A nanobody against a Symbiopectobacterium DUF1971 protein

The starting design was a nanobody that lay across the strands of a DUF1971 domain-containing protein from an unclassified Symbiopectobacterium, with CDR3 reaching the target's N-terminal loop. All structures and effects on binding described here came from computer modelling of the interface, and none was measured.

Target sequence: MMISIPENYIHKYASTFWSHDSLPELVLGIHASKPGVYGSLSVMQGAVSYQVFSAADAPMPDSETRIEAGAFWVMTPDQWQRIAPLTEDSYFMIDFFADPEVKLQGFGLNKVLNVVERGIE

Starting nanobody: QVQLVESGGGLVQAGGSLRLSCAASGFTVRLANLYWYRQAPGKEREWVAAIRIFSDDTRYADSVKGRFTISRDNAKNTVYLQMNSLKPEDTAVYYCNVKVPYIPGSGAGYWGQGTQVTVSA

The predicted pose of the binder on its target:
Amino acid sequence: MMISIPENYIHKYASTFWSHDSLPELVLGIHASKPGVYGSLSVMQGAVSYQVFSAADAPMPDSETRIEAGAFWVMTPDQWQRIAPLTEDSYFMIDFFADPEVKLQGFGLNKVLNVVERGIE
Amino acid sequence: QVQLVESGGGLVQAGGSLRLSCAASGFTVRLANLYWYRQAPGKEREWVAAIRIFSDDTRYADSVKGRFTISRDNAKNTVYLQMNSLKPEDTAVYYCNVKVPYIPGSGAGYWGQGTQVTVSA
Repeated sequence: MMISIPENYIHKYASTFWSHDSLPELVLGIHASKPGVYGSLSVMQGAVSYQVFSAADAPMPDSETRIEAGAFWVMTPDQWQRIAPLTEDSYFMIDFFADPEVKLQGFGLNKVLNVVERGIE
Repeated sequence: QVQLVESGGGLVQAGGSLRLSCAASGFTVRLANLYWYRQAPGKEREWVAAIRIFSDDTRYADSVKGRFTISRDNAKNTVYLQMNSLKPEDTAVYYCNVKVPYIPGSGAGYWGQGTQVTVSA
């Protein structure tokens, strides 16, 4: 699939660099980006699984993609997704992009990710 | 099309220095995540250094931290790796790798052909 970050979008947030054992619980669970927010998942070492789900409570992913060291994957908005390290030496990061006019509020990853699933309309 | 050409490798005695260059075309280095990797004979390719899109945030593998510096020159569209205090275990082919979120393409990233660094005792 040939997806890219839209040309006019700008960098809004950068994750820290994550290892196999340093992932936030939010990223390990099924989550979604805020509306209009793209991610670029970059893998430096090891391998990472990027999973897409039909719903936050879906028992199995609809798709799963292995991203190897030196590769990246564009995470589109409005998808239920999960990231899983596949190797002990996994080392990766995410950069987040949106239209310059999008105003993002929150702290840390809550600025770019939908961290609350309970009571979502 | 994206092209990357590494240069600056060679034979150097332990304790010496080299500066590697990666000349880029087909994209602007400011709009990419930029990386150096290396591969010694009989070993897997390993990540060495990263410099983040839109910023000067850098990160290094533990084995090179404090000795190597990644940088970019946006005007020359070039990425550098300054290698100081070289050790025989730094002997490898060094590869430039880029991830360009704004260009549609594979998740495999883009790689140069590499430049050989040989460090003698």

Numbering runs sequentially along each chain, with no antibody scheme. The binder's Y35, Y37 and W47 gathered around target M44, while its R52 formed a salt bridge with target D95. In CDR3, K99 lay against target S42 and G70 to F72, and P101 and Y102 rested on target I5 and F97.

Step 1 changed I to Y at position 53, Y to A at position 102 and S to P at position 106, and the predicted effect was strongly negative. The variant had no reliable pose. Alanine could not supply the ring that binder Y102 had laid against target I5, P6, E7 and F97, a plausible cost, though the other mutations may have contributed.

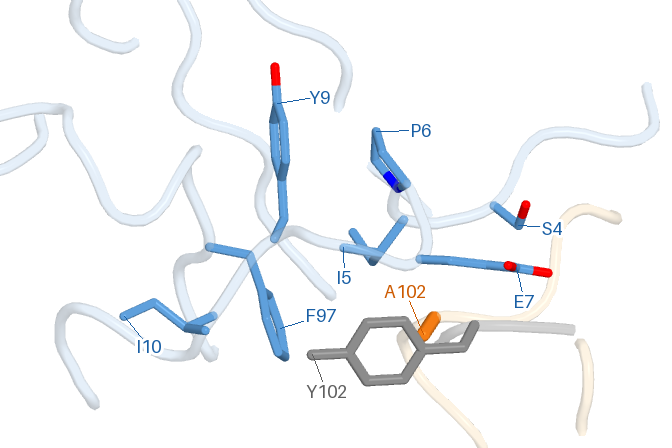
Y to A at position 102, overlaid on the earlier pose near target I5, E7 and F97, with the old side chain gray, the new one orange and target residues blue. Only one of the repeated predictions is pictured each time, with dashes for its possible hydrogen bonds; some don't hold up in repeat predictions, and the text doesn't count them.

Step 2 combined N to G at position 33, I to R at position 53 and G to L at position 105. It was predicted to bind much more weakly. The binder's new R53 paired with target D95, but its R52 lost that same salt bridge, and G33 gave up the asparagine's contacts with target M93 and D95. The added arginine seemed to displace an existing partner.

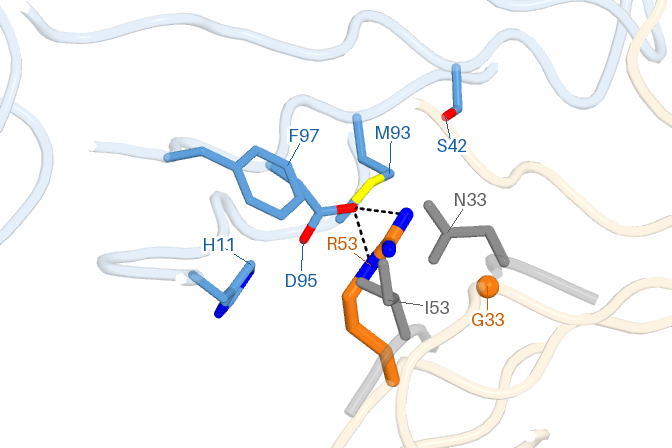
I to R at position 53 and N to G at position 33, with target H11, M93, D95 and F97.

In step 3, N to L at position 97, P to I at position 104 and G to A at position 109 had a large negative predicted effect. No dependable pose emerged, so the cause was uncertain. Leucine could not have kept the side-chain hydrogen bond from binder N97 to the backbone of target G70.

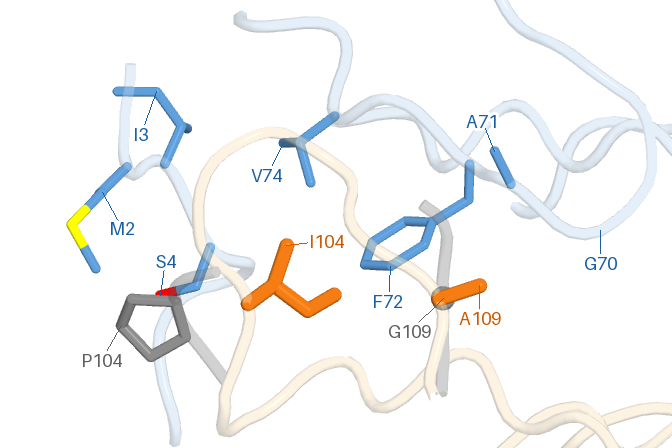
P to I at position 104 and G to A at position 109, overlaid on the earlier pose near target S4, G70 and A71.

Step 4 made I to G at position 53, F to D at position 54 and Y to F at position 102, leaving predicted binding about unchanged. Binder D54 replaced packing on target H11 with a hydrogen bond. Binder F102 lost the hydroxyl's bond to the backbone of target Y9 but still covered I5 and F97, suggesting that bulk mattered more than the hydroxyl. The starting design remained the current lead.

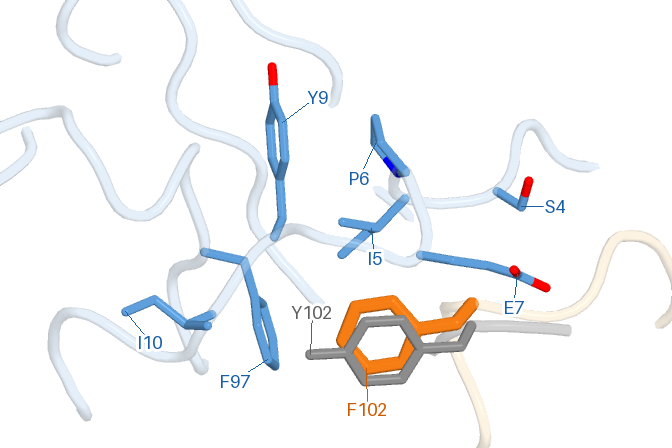
Y to F at position 102, with target I5, E7, Y9 and F97.

With Y to R at position 35, P to R at position 101 and Y to V at position 102, step 5 was predicted to bind far more weakly. Its placement was unresolved. Charged side chains had replaced residues packed on target M44, M93, I5 and F97, probably a poor match for those nonpolar surfaces.

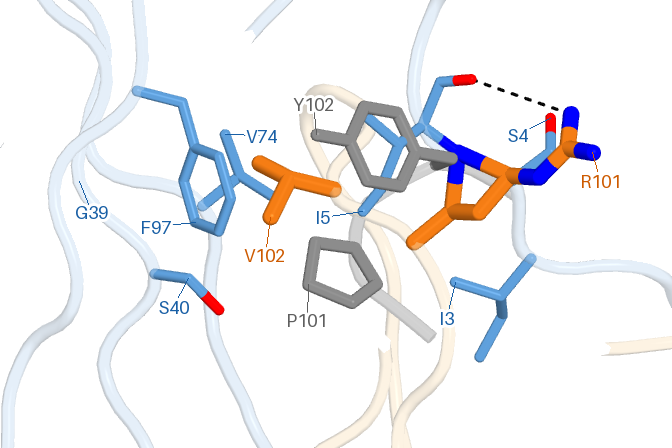
Y to V at position 102 and P to R at position 101, with target I5, S40 and F97.

Step 6 tried R to S at position 52, Y to I at position 102 and G to W at position 105, with a strongly negative predicted effect. The model settled on no trustworthy pose. The binder had lost both the arginine that paired with target D95 and the ring over target F97, and their costs could not be separated.

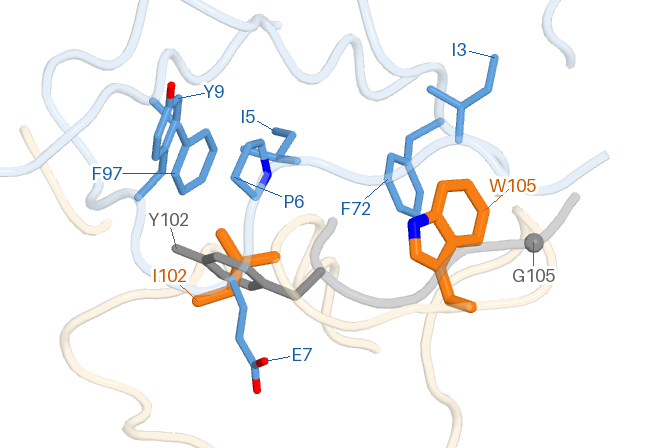
Y to I at position 102 and G to W at position 105, with target I5, F72 and F97.

Step 7, G to A at position 109 alone, was predicted to bind more tightly. The glycine had only grazed target G70 and A71, whereas the added methyl group packed against them. Binder S106 also gained contact with target W73 and a hydrogen bond to the backbone of V74, so the loop may have settled more closely. This became the current lead.

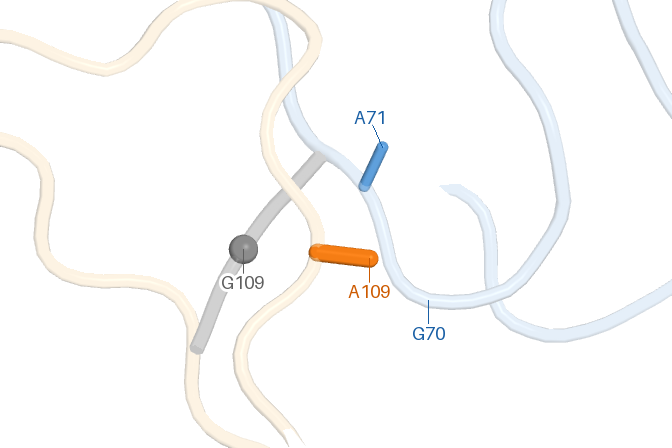
G to A at position 109, with target G70 and A71.

Step 8 introduced I to M at position 53, V to N at position 100 and G to N at position 107, and the predicted effect was neutral. Binder M53 reached target H11, and N107 added packing on target M2 and W73 while keeping the backbone bond to F72. Binder N97 lost its hold on target G70, perhaps offsetting those gains. The mutations were not kept.

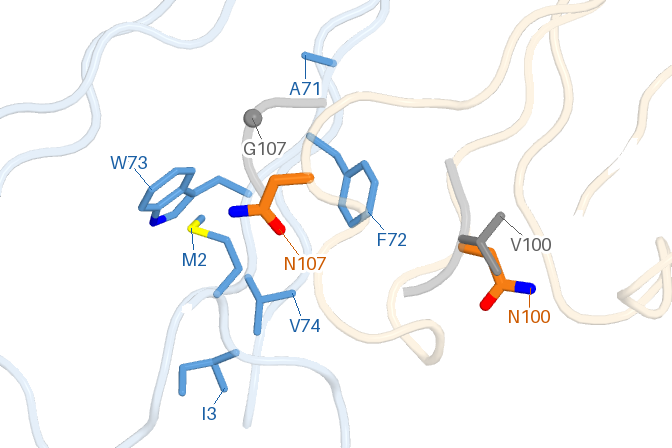
G to N at position 107 and V to N at position 100, with target M2, F72 and W73.

For step 9, K to Q at position 99, G to V at position 105 and A back to G at position 109, the predicted effect was positive. Where the lysine had only packed, binder Q99 hydrogen-bonded to target S42 and the backbone of G70 and A71. Binder V105 packed on target F72. Together these apparently outweighed losing the alanine's contacts, though neither was tested alone. The variant became the current lead.

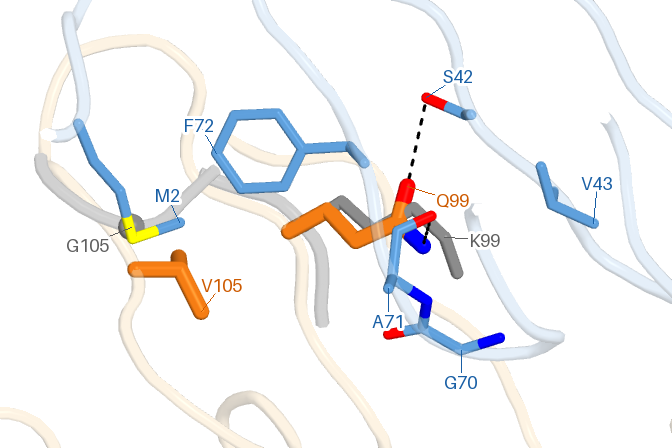
K to Q at position 99 and G to V at position 105, with target S42, G70, A71 and F72.

Step 10 changed only R to S at position 52 and was predicted to bind much more weakly. The arginine had packed on target A14 and M93, bonded to the backbone of S15 and I94, and paired with D95. Serine, apparently too short, made no lasting contact in its place.

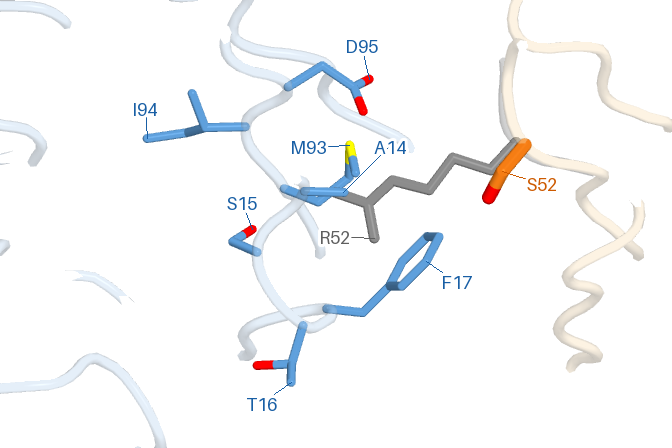
R to S at position 52, with target A14, S15, M93, I94 and D95.

In step 11, V to N at position 100 made no real difference to predicted binding and was not kept. Either side chain merely brushed target F72, which probably left its polarity unimportant.

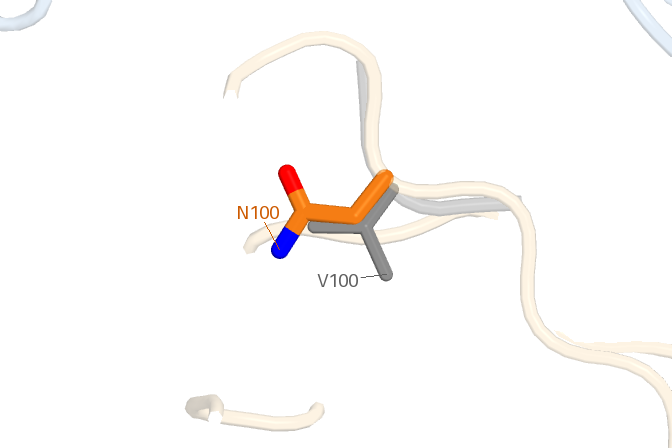
V to N at position 100, with no target residue close enough to be drawn.

Step 12, I to M at position 53, had a neutral predicted effect. The longer side chain extended from target F97 to H11 and D95, but the wider contact brought no evident benefit, and the current lead stood.

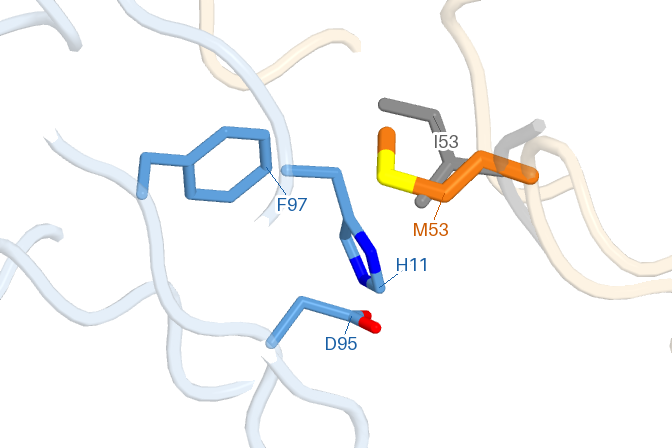
I to M at position 53, with target H11, D95 and F97.

Step 13 joined I to M at position 53, Q to H at position 99 and V to N at position 100, and was predicted to bind more tightly. Binder H99 kept hydrogen bonds to target S42 and the G70 backbone while packing its ring against S42, G70, A71 and F72. Binder Y35 also gained a bond to S42. Since the other mutations had each been neutral alone, histidine was the likeliest cause, although they may have acted together. All three entered the current lead.

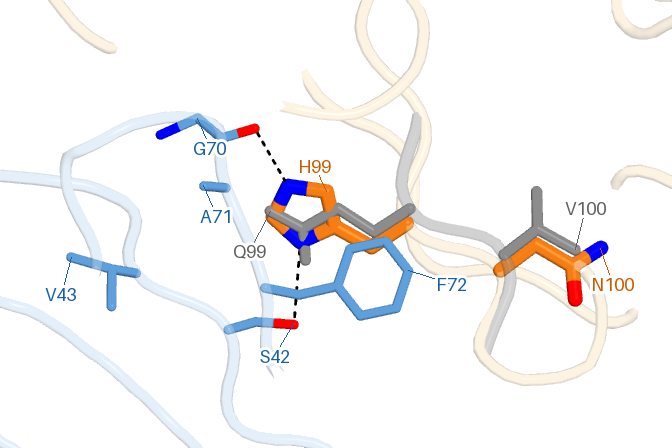
Q to H at position 99 and V to N at position 100, with target S42, G70, A71 and F72.

After V to N at position 105 in step 14, predicted binding was much the same. The asparagine left target F72 and only skimmed M2, so the valine's packing seemed dispensable here. The current lead kept valine.

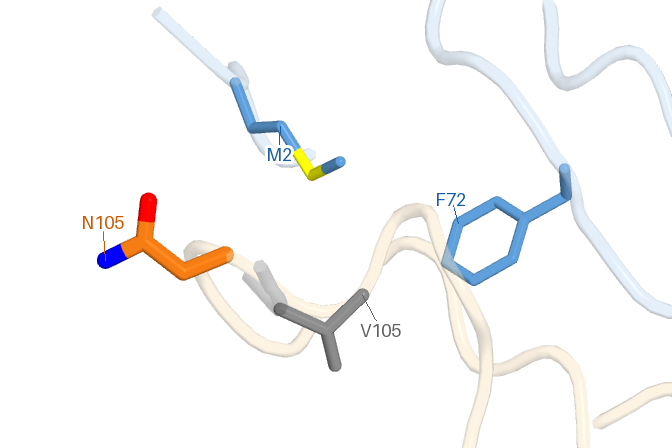
V to N at position 105, with target M2 and F72.

Step 15 made N to G at position 100, P to D at position 101 and S to R at position 106, and the predicted effect was sharply negative. Binder R106 gained a salt bridge with target E7. However, D101 lost the proline's backbone bond to target I5 and its packing on F97, and binder Y35 and H99 both let go of target S42. The new charge pair apparently could not repay that disruption.

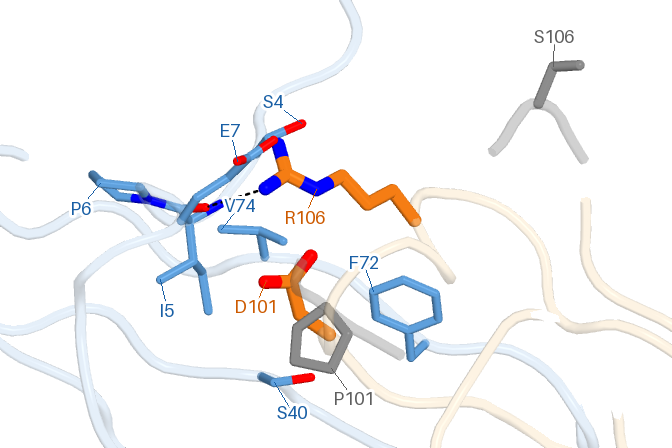
P to D at position 101 and S to R at position 106, with target I5, E7, S40 and F72.

Step 16 combined R to T at position 52, F to Q at position 54 and Y to M at position 102, with little predicted change. Binder M102 still covered target I5 and F97, and Q54 stayed on H11. Binder T52 lost the salt bridge but, unlike serine, packed on target F17 and M93. That may have compensated, though the contacts did not fully explain the tolerance. The current lead stayed.

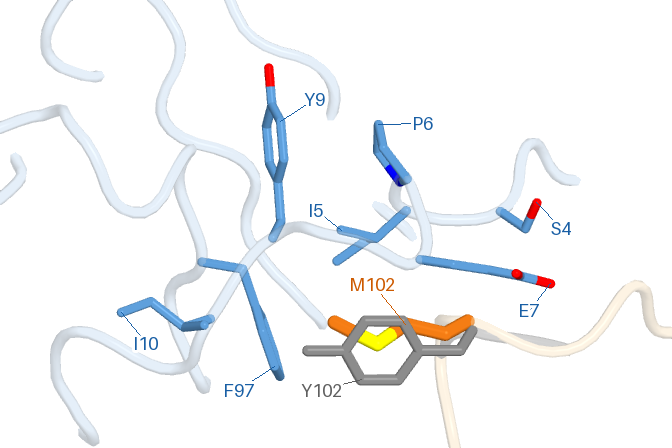
Y to M at position 102, with target I5, Y9 and F97.

Step 17 changed N to Q at position 100, and the predicted effect was again neutral. Glutamine, like asparagine, scarcely reached target F72, and it was not carried forward.

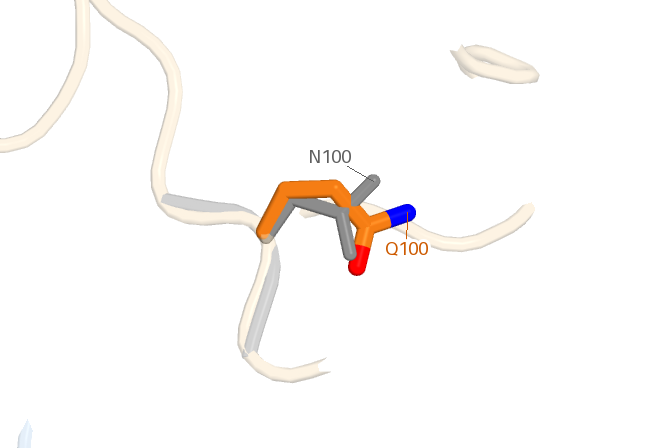
N to Q at position 100, with no target residue close enough to be drawn.

The best design overall came from step 13 and differed from the start by M53, H99, N100 and V105. Its interface was modelled with confidence, and it was predicted to bind far more tightly than the starting nanobody.

Final nanobody: QVQLVESGGGLVQAGGSLRLSCAASGFTVRLANLYWYRQAPGKEREWVAAIRMFSDDTRYADSVKGRFTISRDNAKNTVYLQMNSLKPEDTAVYYCNVHNPYIPVSGAGYWGQGTQVTVSA

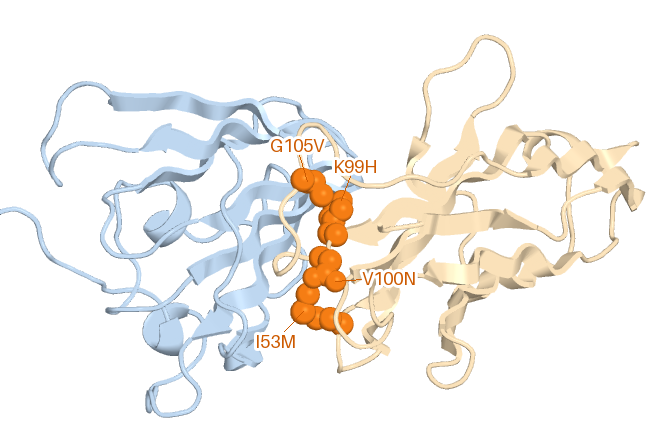
The final complex, with the target pale blue, the binder pale orange and side chains that differ from the start as orange spheres.

The predictions favored a neutral, hydrogen-bonding side chain at binder position 99, best of all histidine, against target S42 and G70 to F72. Over target I5 and F97, they favored proline at position 101 and a large side chain at 102, whether tyrosine, phenylalanine or methionine. Position 52 seemed to need contact around target M93, which arginine supplied and threonine managed in one combination. Binder N33, Y35, Y37, W47 and N97 completed the interface but were never varied alone. Position 100 tolerated several side chains, and alanine at 109 helped in the starting design.

The clearest thing to avoid was serine at position 52. Charges at 35 or 101, arginine at 53, and alanine, valine or isoleucine at 102 also warranted caution, although they appeared only within combinations predicted to bind much more weakly.